Researcher: The target is a helix-turn-helix domain-containing protein from Paenibacillaceae.

Target sequence: MTKKLGQDFVEFMEEANQIPEVKEYLTSFSVVIGDLVMARRLQLGWTQKQLAERADTTQARISQIEAAHEGVKMGTINKVFKALGLSNINPEYREDAAGKQFIGI

Starting minibinder: MSKKYSFKELLEGVRVLRVLKKLVDMDDKRVEEIRIKGISYFYKKFGPDNPELKEILEEIKKLKKKQ

The two are predicted to dock like this:
Amino acid sequence: MTKKLGQDFVEFMEEANQIPEVKEYLTSFSVVIGDLVMARRLQLGWTQKQLAERADTTQARISQIEAAHEGVKMGTINKVFKALGLSNINPEYREDAAGKQFIGI
Amino acid sequence: MSKKYSFKELLEGVRVLRVLKKLVDMDDKRVEEIRIKGISYFYKKFGPDNPELKEILEEIKKLKKKQ
Repeated sequence: MTKKLGQDFVEFMEEANQIPEVKEYLTSFSVVIGDLVMARRLQLGWTQKQLAERADTTQARISQIEAAHEGVKMGTINKVFKALGLSNINPEYREDAAGKQFIGI
Repeated sequence: MSKKYSFKELLEGVRVLRVLKKLVDMDDKRVEEIRIKGISYFYKKFGPDNPELKEILEEIKKLKKKQ
């Protein structure tokens, strides 16, 4: 058995990603953004309502972002990340995206 | 005192929760095994009684009850 929780996480995610529907969902921009928002909010110790107040939006909108709802306007997302103190994003790209299906974003 | 987790650790927990929610409506033995592993990982890393992660722990409890 492993005592390294980081290894347990990697194994879990690898197993989940073998399910194509899950893999596609987890790499969607809305999901990536929602996970980043929730994790940073939790790091700051804020409720959704507190984040909404700091970002000049509603708690319902924060909930929609964290649930990866695709209908949230980019302007709202900008205000939320500003309130969370975002300074930079470092995206990663697959090597073979040029020859594949649709552009996800 | 209030928190002991890095952003990376919290993001991992949030991503596990994301996967668990996606799997909740799937009806497959393989999915069930993955879901059990994800719940186990979360409890090992964060514990069942972490007040700073109460929101996530409550969601995980809901995923266990009627599934």

Modeller: All structures and binding effects here come from computation, not measurement.

Researcher: True or false: with L to I at position 11 and E to Y at position 55, the binder binds less well than at the start.

Modeller: False; it is predicted to bind about as well. Binder I11 covers target D35, L36 and A39, as leucine does. Binder Y55 gives up a salt bridge to target R41 but also removes a like charge near target E66, and these effects may cancel. The starting design stays.

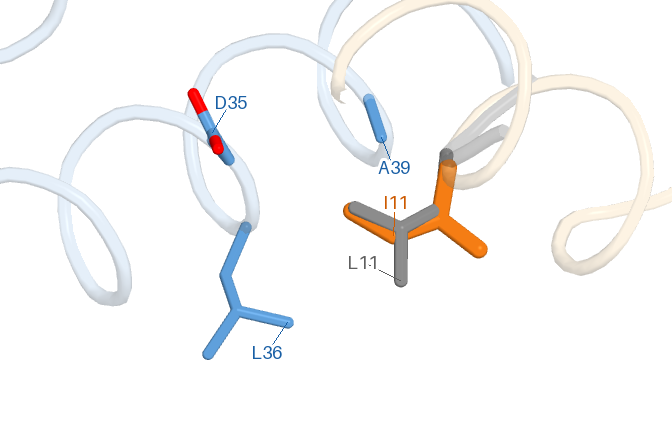
L to I at binder position 11, with the old side chain gray, the new one orange, and target D35, L36 and A39 blue. In every panel, a dashed line is a polar contact in that particular model; some don't hold up in repeat predictions, and the text doesn't count them.

Researcher: Does V to L at position 16, with K to R at position 37, improve binding?

Modeller: No, the prediction is roughly neutral, so neither is kept. Binder L16 still meets target F12 but loses F9, despite its larger size. Binder R37 preserves the positive charge and the salt bridge to target E15.

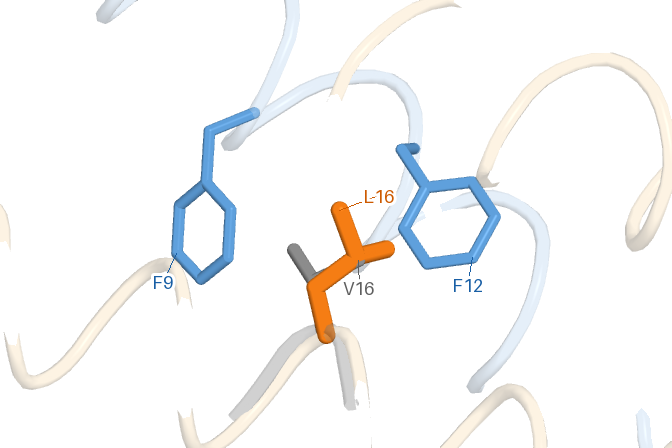
V to L at position 16, with target F9 and F12.

Researcher: Do V to T at position 19 and I to L at position 34 improve complementarity at the interface?

Modeller: Yes, predicted binding improves. Binder T19 keeps target F12 and L26 but loses M13, while binder L34 rests against target F12, E15 and A16, as isoleucine does. The contacts don't explain the gain, but this becomes the best design so far.

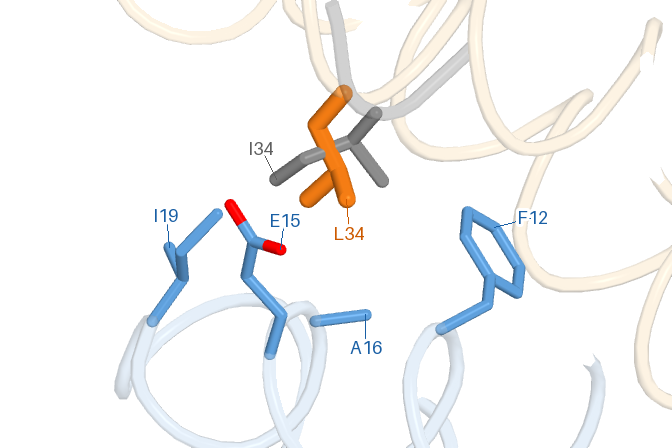
I to L at position 34, with target F12, E15, A16 and I19.

Researcher: So if I introduce F to Y at position 7 and S to E at position 40, does binding go down?

Modeller: No, it is expected to hold steady. Binder Y7 retains target A39, R40 and Q43 but loses L36, and neither residue at binder position 40 makes lasting target contact. Both changes are left behind.

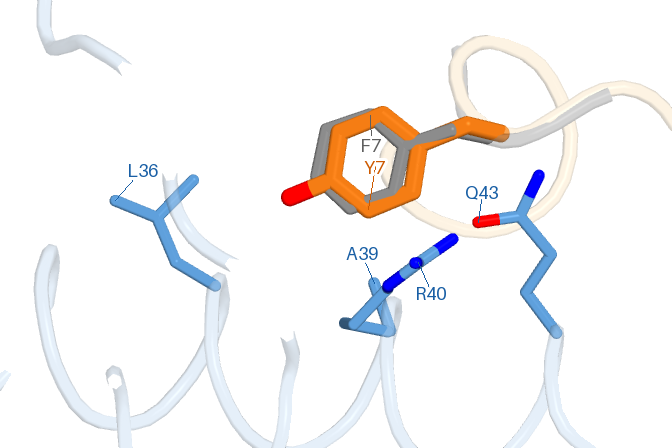
F to Y at position 7, with target L36, A39, R40 and Q43.

Researcher: Give a verdict on F to G at position 7 with L to M at position 10: tighter, looser, or same binding?

Modeller: About the same, as modelled, so neither is adopted. Glycine removes the binder's ring from target L36, A39, R40 and Q43, while binder M10 lies against target A39 and L42. Either the ring contributes little or methionine helps compensate.

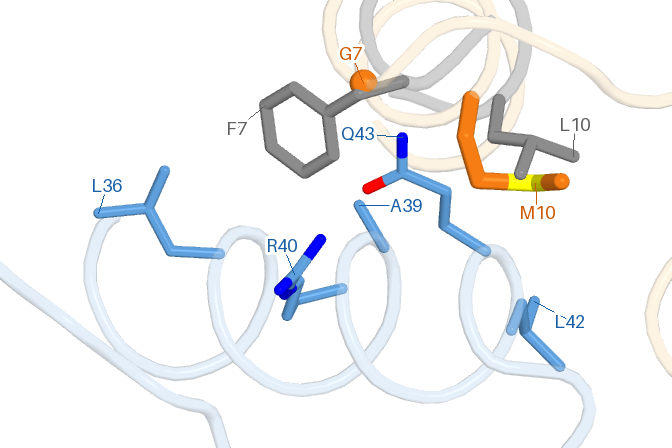
F to G at position 7 and L to M at position 10, with target L36, A39, R40, L42 and Q43.

Researcher: True or false: binding weakens with L to D at position 11, K to Y at position 22 and L to Y at position 34.

Modeller: True, it is predicted to bind less well, so the variant is dropped. Binder D11 loses leucine's packing and puts a negative charge near target D35, a plausible penalty. Binder Y22 reaches target V22 but forfeits the salt bridge to E21, and binder Y34 keeps only target F12. Any of the three could contribute.

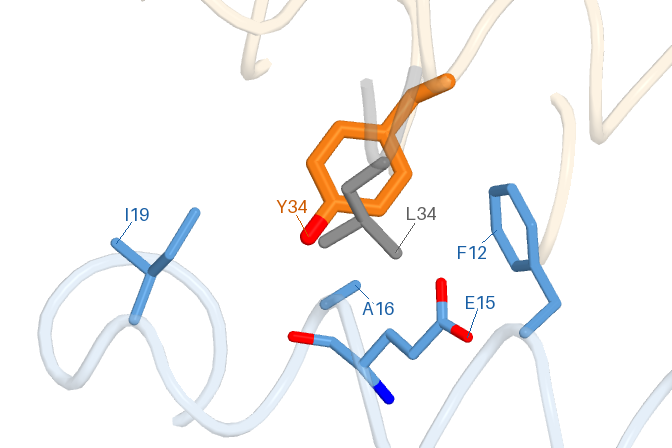
L to Y at position 34, with target F12, E15, A16 and I19.

Researcher: Does K to P at position 3, with Y to W at position 41, improve binding?

Modeller: Yes, in the prediction, and this becomes the best design so far. W41, on the binder's second helix, keeps target D8 and F9 and adds a hydrogen bond to the backbone of target L5. Binder P3 only grazes target Q43, so tryptophan seems the likelier contributor, though it isn't tried alone.

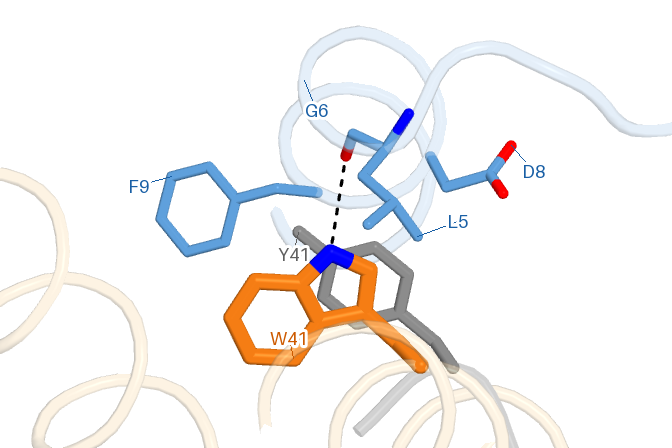
Y to W at position 41, with target L5, G6, D8 and F9.

Researcher: Do P to H at position 3 and S to R at position 6 improve complementarity?

Modeller: No, computed binding is essentially unchanged. Binder H3 meets target Q43 and L44 and hydrogen-bonds to the Q43 backbone, while binder R6, like serine, only brushes that glutamine. These loop contacts bring no evident benefit, so proline and serine stay.

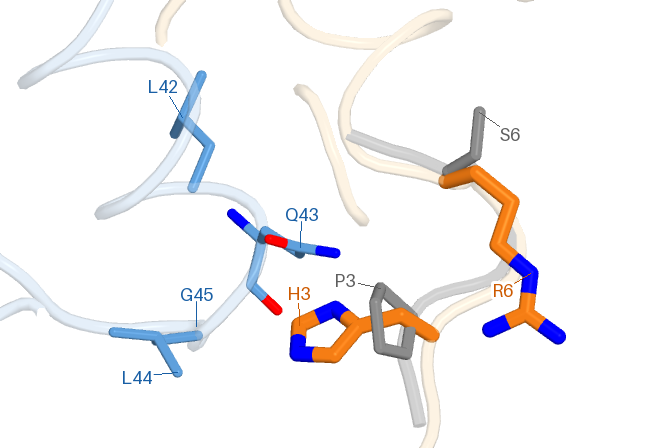
P to H at position 3 and S to R at position 6, with target L42, Q43, L44 and G45.

Researcher: If I introduce F to W at position 7 and V to I at position 14, does binding go down?

Modeller: Yes, predicted binding drops, and both are discarded. Binder W7 retains only target Q43, while binder I14 keeps valine's contacts with target D35, M38 and A39. Since the variant with glycine at position 7 holds steady, extra bulk at either site seems a likelier cause than lost ring contacts.

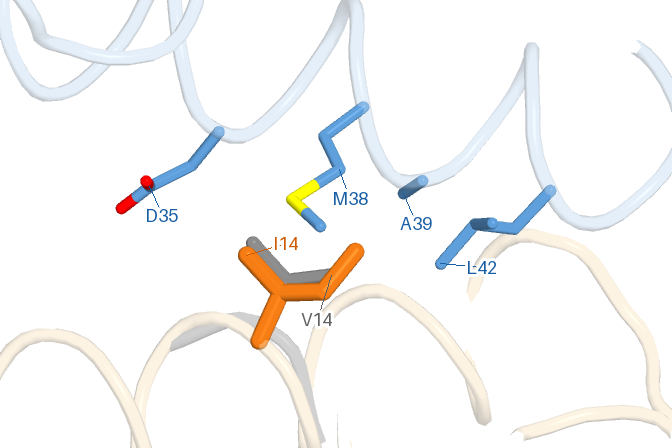
V to I at position 14, with target D35, M38, A39 and L42.

Researcher: Your verdict on E to D at position 12 with L to I at position 20: tighter, looser, or the same?

Modeller: Much the same in the model. The shorter acid at binder position 12 still lies against target F9, and binder I20, like leucine, only skims target F12. Neither conservative change carries forward.

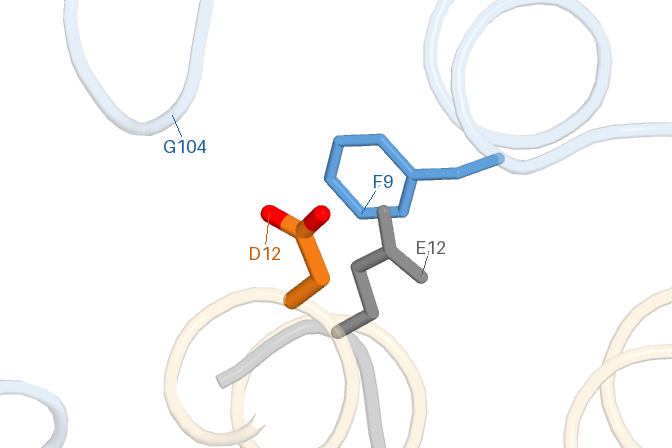
E to D at position 12, with target F9 and G104.

Researcher: True or false: with F to Y at position 7 and K to M at position 44, binding falls below the best design so far.

Modeller: False; modelled binding is about equal. Binder Y7 again loses target L36, and binder M44 has less contact with target L5 than lysine does. Both losses appear tolerable, but neither change is kept.

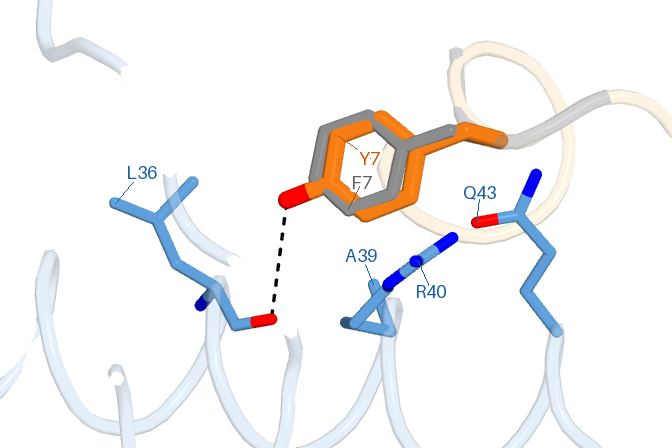
F to Y at position 7, with target L36, A39, R40 and Q43.

Researcher: Does E to L at position 12, with R to Y at position 15, improve binding?

Modeller: No, it is computed to be roughly neutral, so the design stands. Binder L12 keeps target F9. Binder Y15 stays against target D35 but loses arginine's salt bridge there and its hydrogen bond to the target's L26 backbone, suggesting those bonds are dispensable.

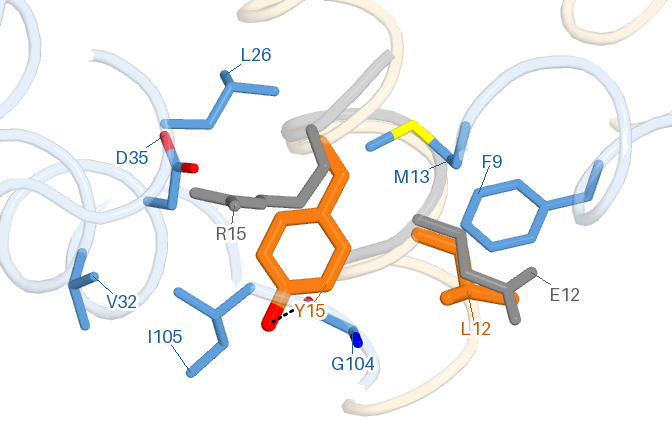
E to L at position 12 and R to Y at position 15, with target residues including F9, M13, L26 and D35.

Researcher: Do R to K at position 15, L to I at position 34 and W to H at position 41 improve complementarity?

Modeller: No, predicted binding worsens, and none is kept. Binder K15 retains only the salt bridge to target D35, and binder I34 has the same partners as leucine. The smaller ring of binder H41 loses target F9 and the bond to the L5 backbone. That is a plausible cause, though the changes aren't separated.

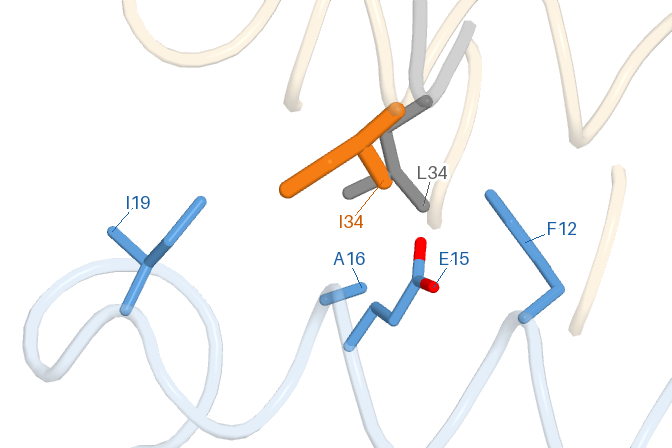
L to I at position 34, with target F12, E15, A16 and I19.

Researcher: So with L to G at position 10, E to D at position 12 and K to R at position 22, does binding go down?

Modeller: No, it holds steady in the prediction. Binder G10 gives up target L42 and Q43, binder D12 keeps target F9, and binder R22 keeps target Y25 without the E21 salt bridge. New contacts elsewhere, including binder L20 and L23 against target F12, may compensate. Nothing carries forward.

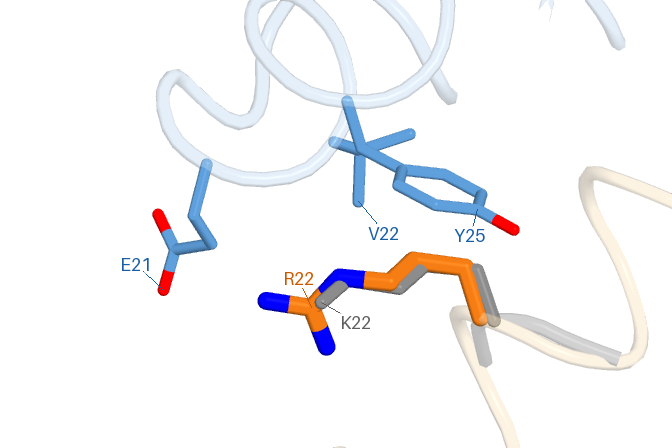
K to R at position 22, with target E21, V22 and Y25.

Researcher: Give a verdict on T to V at position 19 with W to Y at position 41: tighter, looser, or the same?

Modeller: Looser, as predicted by the model, so threonine and tryptophan remain. Binder V19 adds target M13 and A16, while binder Y41 loses the hydrogen bond to target L5. This fits a useful role for tryptophan, though threonine may matter too.

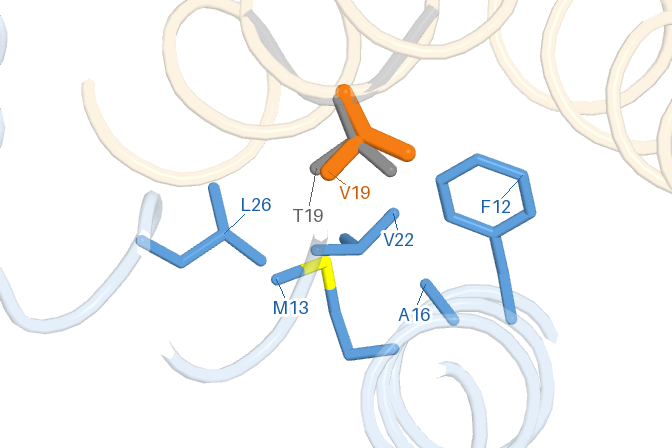
T to V at position 19, with target F12, M13, A16, V22 and L26.

Researcher: True or false: with L to N at position 10 and R to L at position 15, the binder no longer binds as well.

Modeller: False; it is predicted to bind better, becoming the best design so far. Binder N10 keeps target L42 and Q43 and adds A39. Binder L15 sheds arginine's polar bonds and only grazes target F9, M13 and D35. Binder M1 and P3 gain contacts, but binder R18 and E55 each lose a polar interaction, so the reason for the gain is unclear.

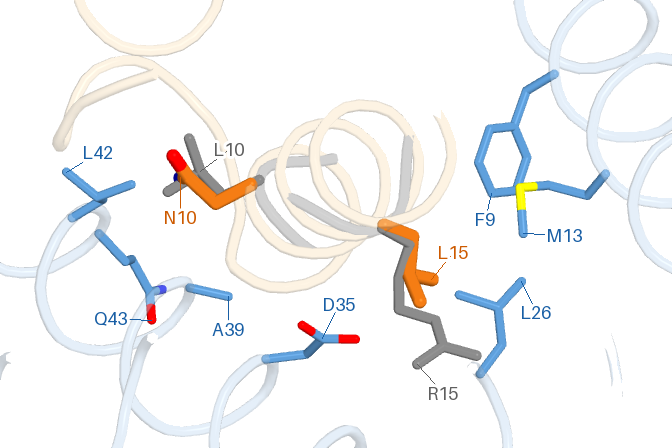
L to N at position 10 and R to L at position 15, with target residues including F9, M13, D35, A39 and L42.

Researcher: Do D to P at position 25, E to Y at position 52 and L to H at position 63 improve binding?

Modeller: Yes, by the prediction, and all three join the best design so far. Y52, on the binder's third helix, keeps target M38 and adds L42, and a ring plausibly suits that nonpolar pair better than an acid. Binder P25 and H63 make no lasting target contact but could act indirectly, as binder M26 now reaches target E21.

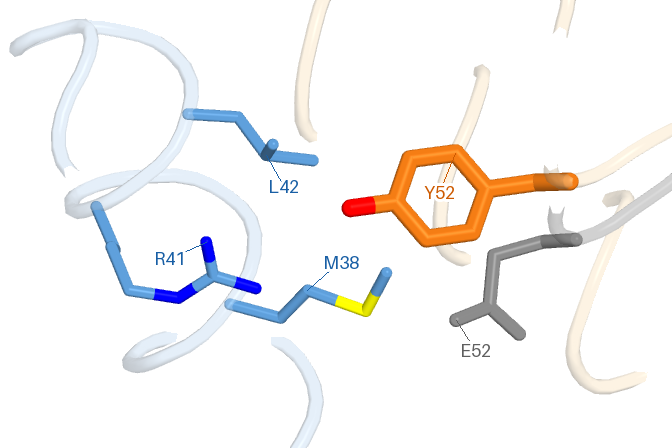
E to Y at position 52, with target M38, R41 and L42.

Researcher: If I introduce K to S at position 37 and K to R at position 44, does binding go down?

Modeller: No, it is expected to stay level. Binder S37 loses the salt bridge to target E15, and binder R44 leaves target L5 for a faint contact with D8. Neither lysine appears essential, but the changes aren't adopted.

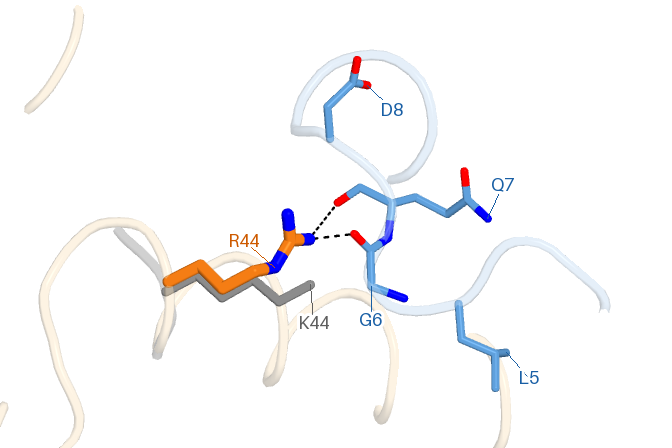
K to R at position 44, with target L5, G6, Q7 and D8.

Researcher: Which design is best overall?

Modeller: The one that adds P3, N10, L15, T19, P25, L34, W41, Y52 and H63 to the starting binder. It is predicted to bind far better than the start, with a confidently modelled interface.

Final sequence: MSPKYSFKENLEGVLVLRTLKKLVPMDDKRVEELRIKGISWFYKKFGPDNPYLKEILEEIKKHKKKQ

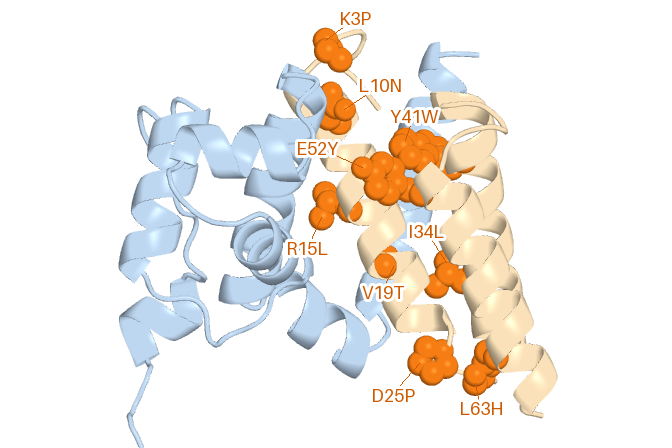
The final complex, with the target pale blue, the binder pale orange and side chains that differ from the start as orange spheres.

Researcher: What does this target want from a binder?

Modeller: The predictions favor well-fitted packing on two target patches, though every gain comes from combined changes. Around target L5, F9 and F12, they favor binder W41 with its backbone hydrogen bond, leucine at 34 and a small threonine at 19. Along target D35 to Q43, they favor aliphatic binder residues at 11 and 14, asparagine at 10 together with leucine at 15, and tyrosine at 52. Binder R18 forms a salt bridge to target D35, but its importance is untested.

The salt bridges from binder positions 15, 22 and 37 look dispensable. Predicted binding falls in variants with an acid at binder position 11 plus tyrosines at 22 and 34, extra bulk at both 7 and 14, or a smaller ring replacing W41, so the predictions favor avoiding those.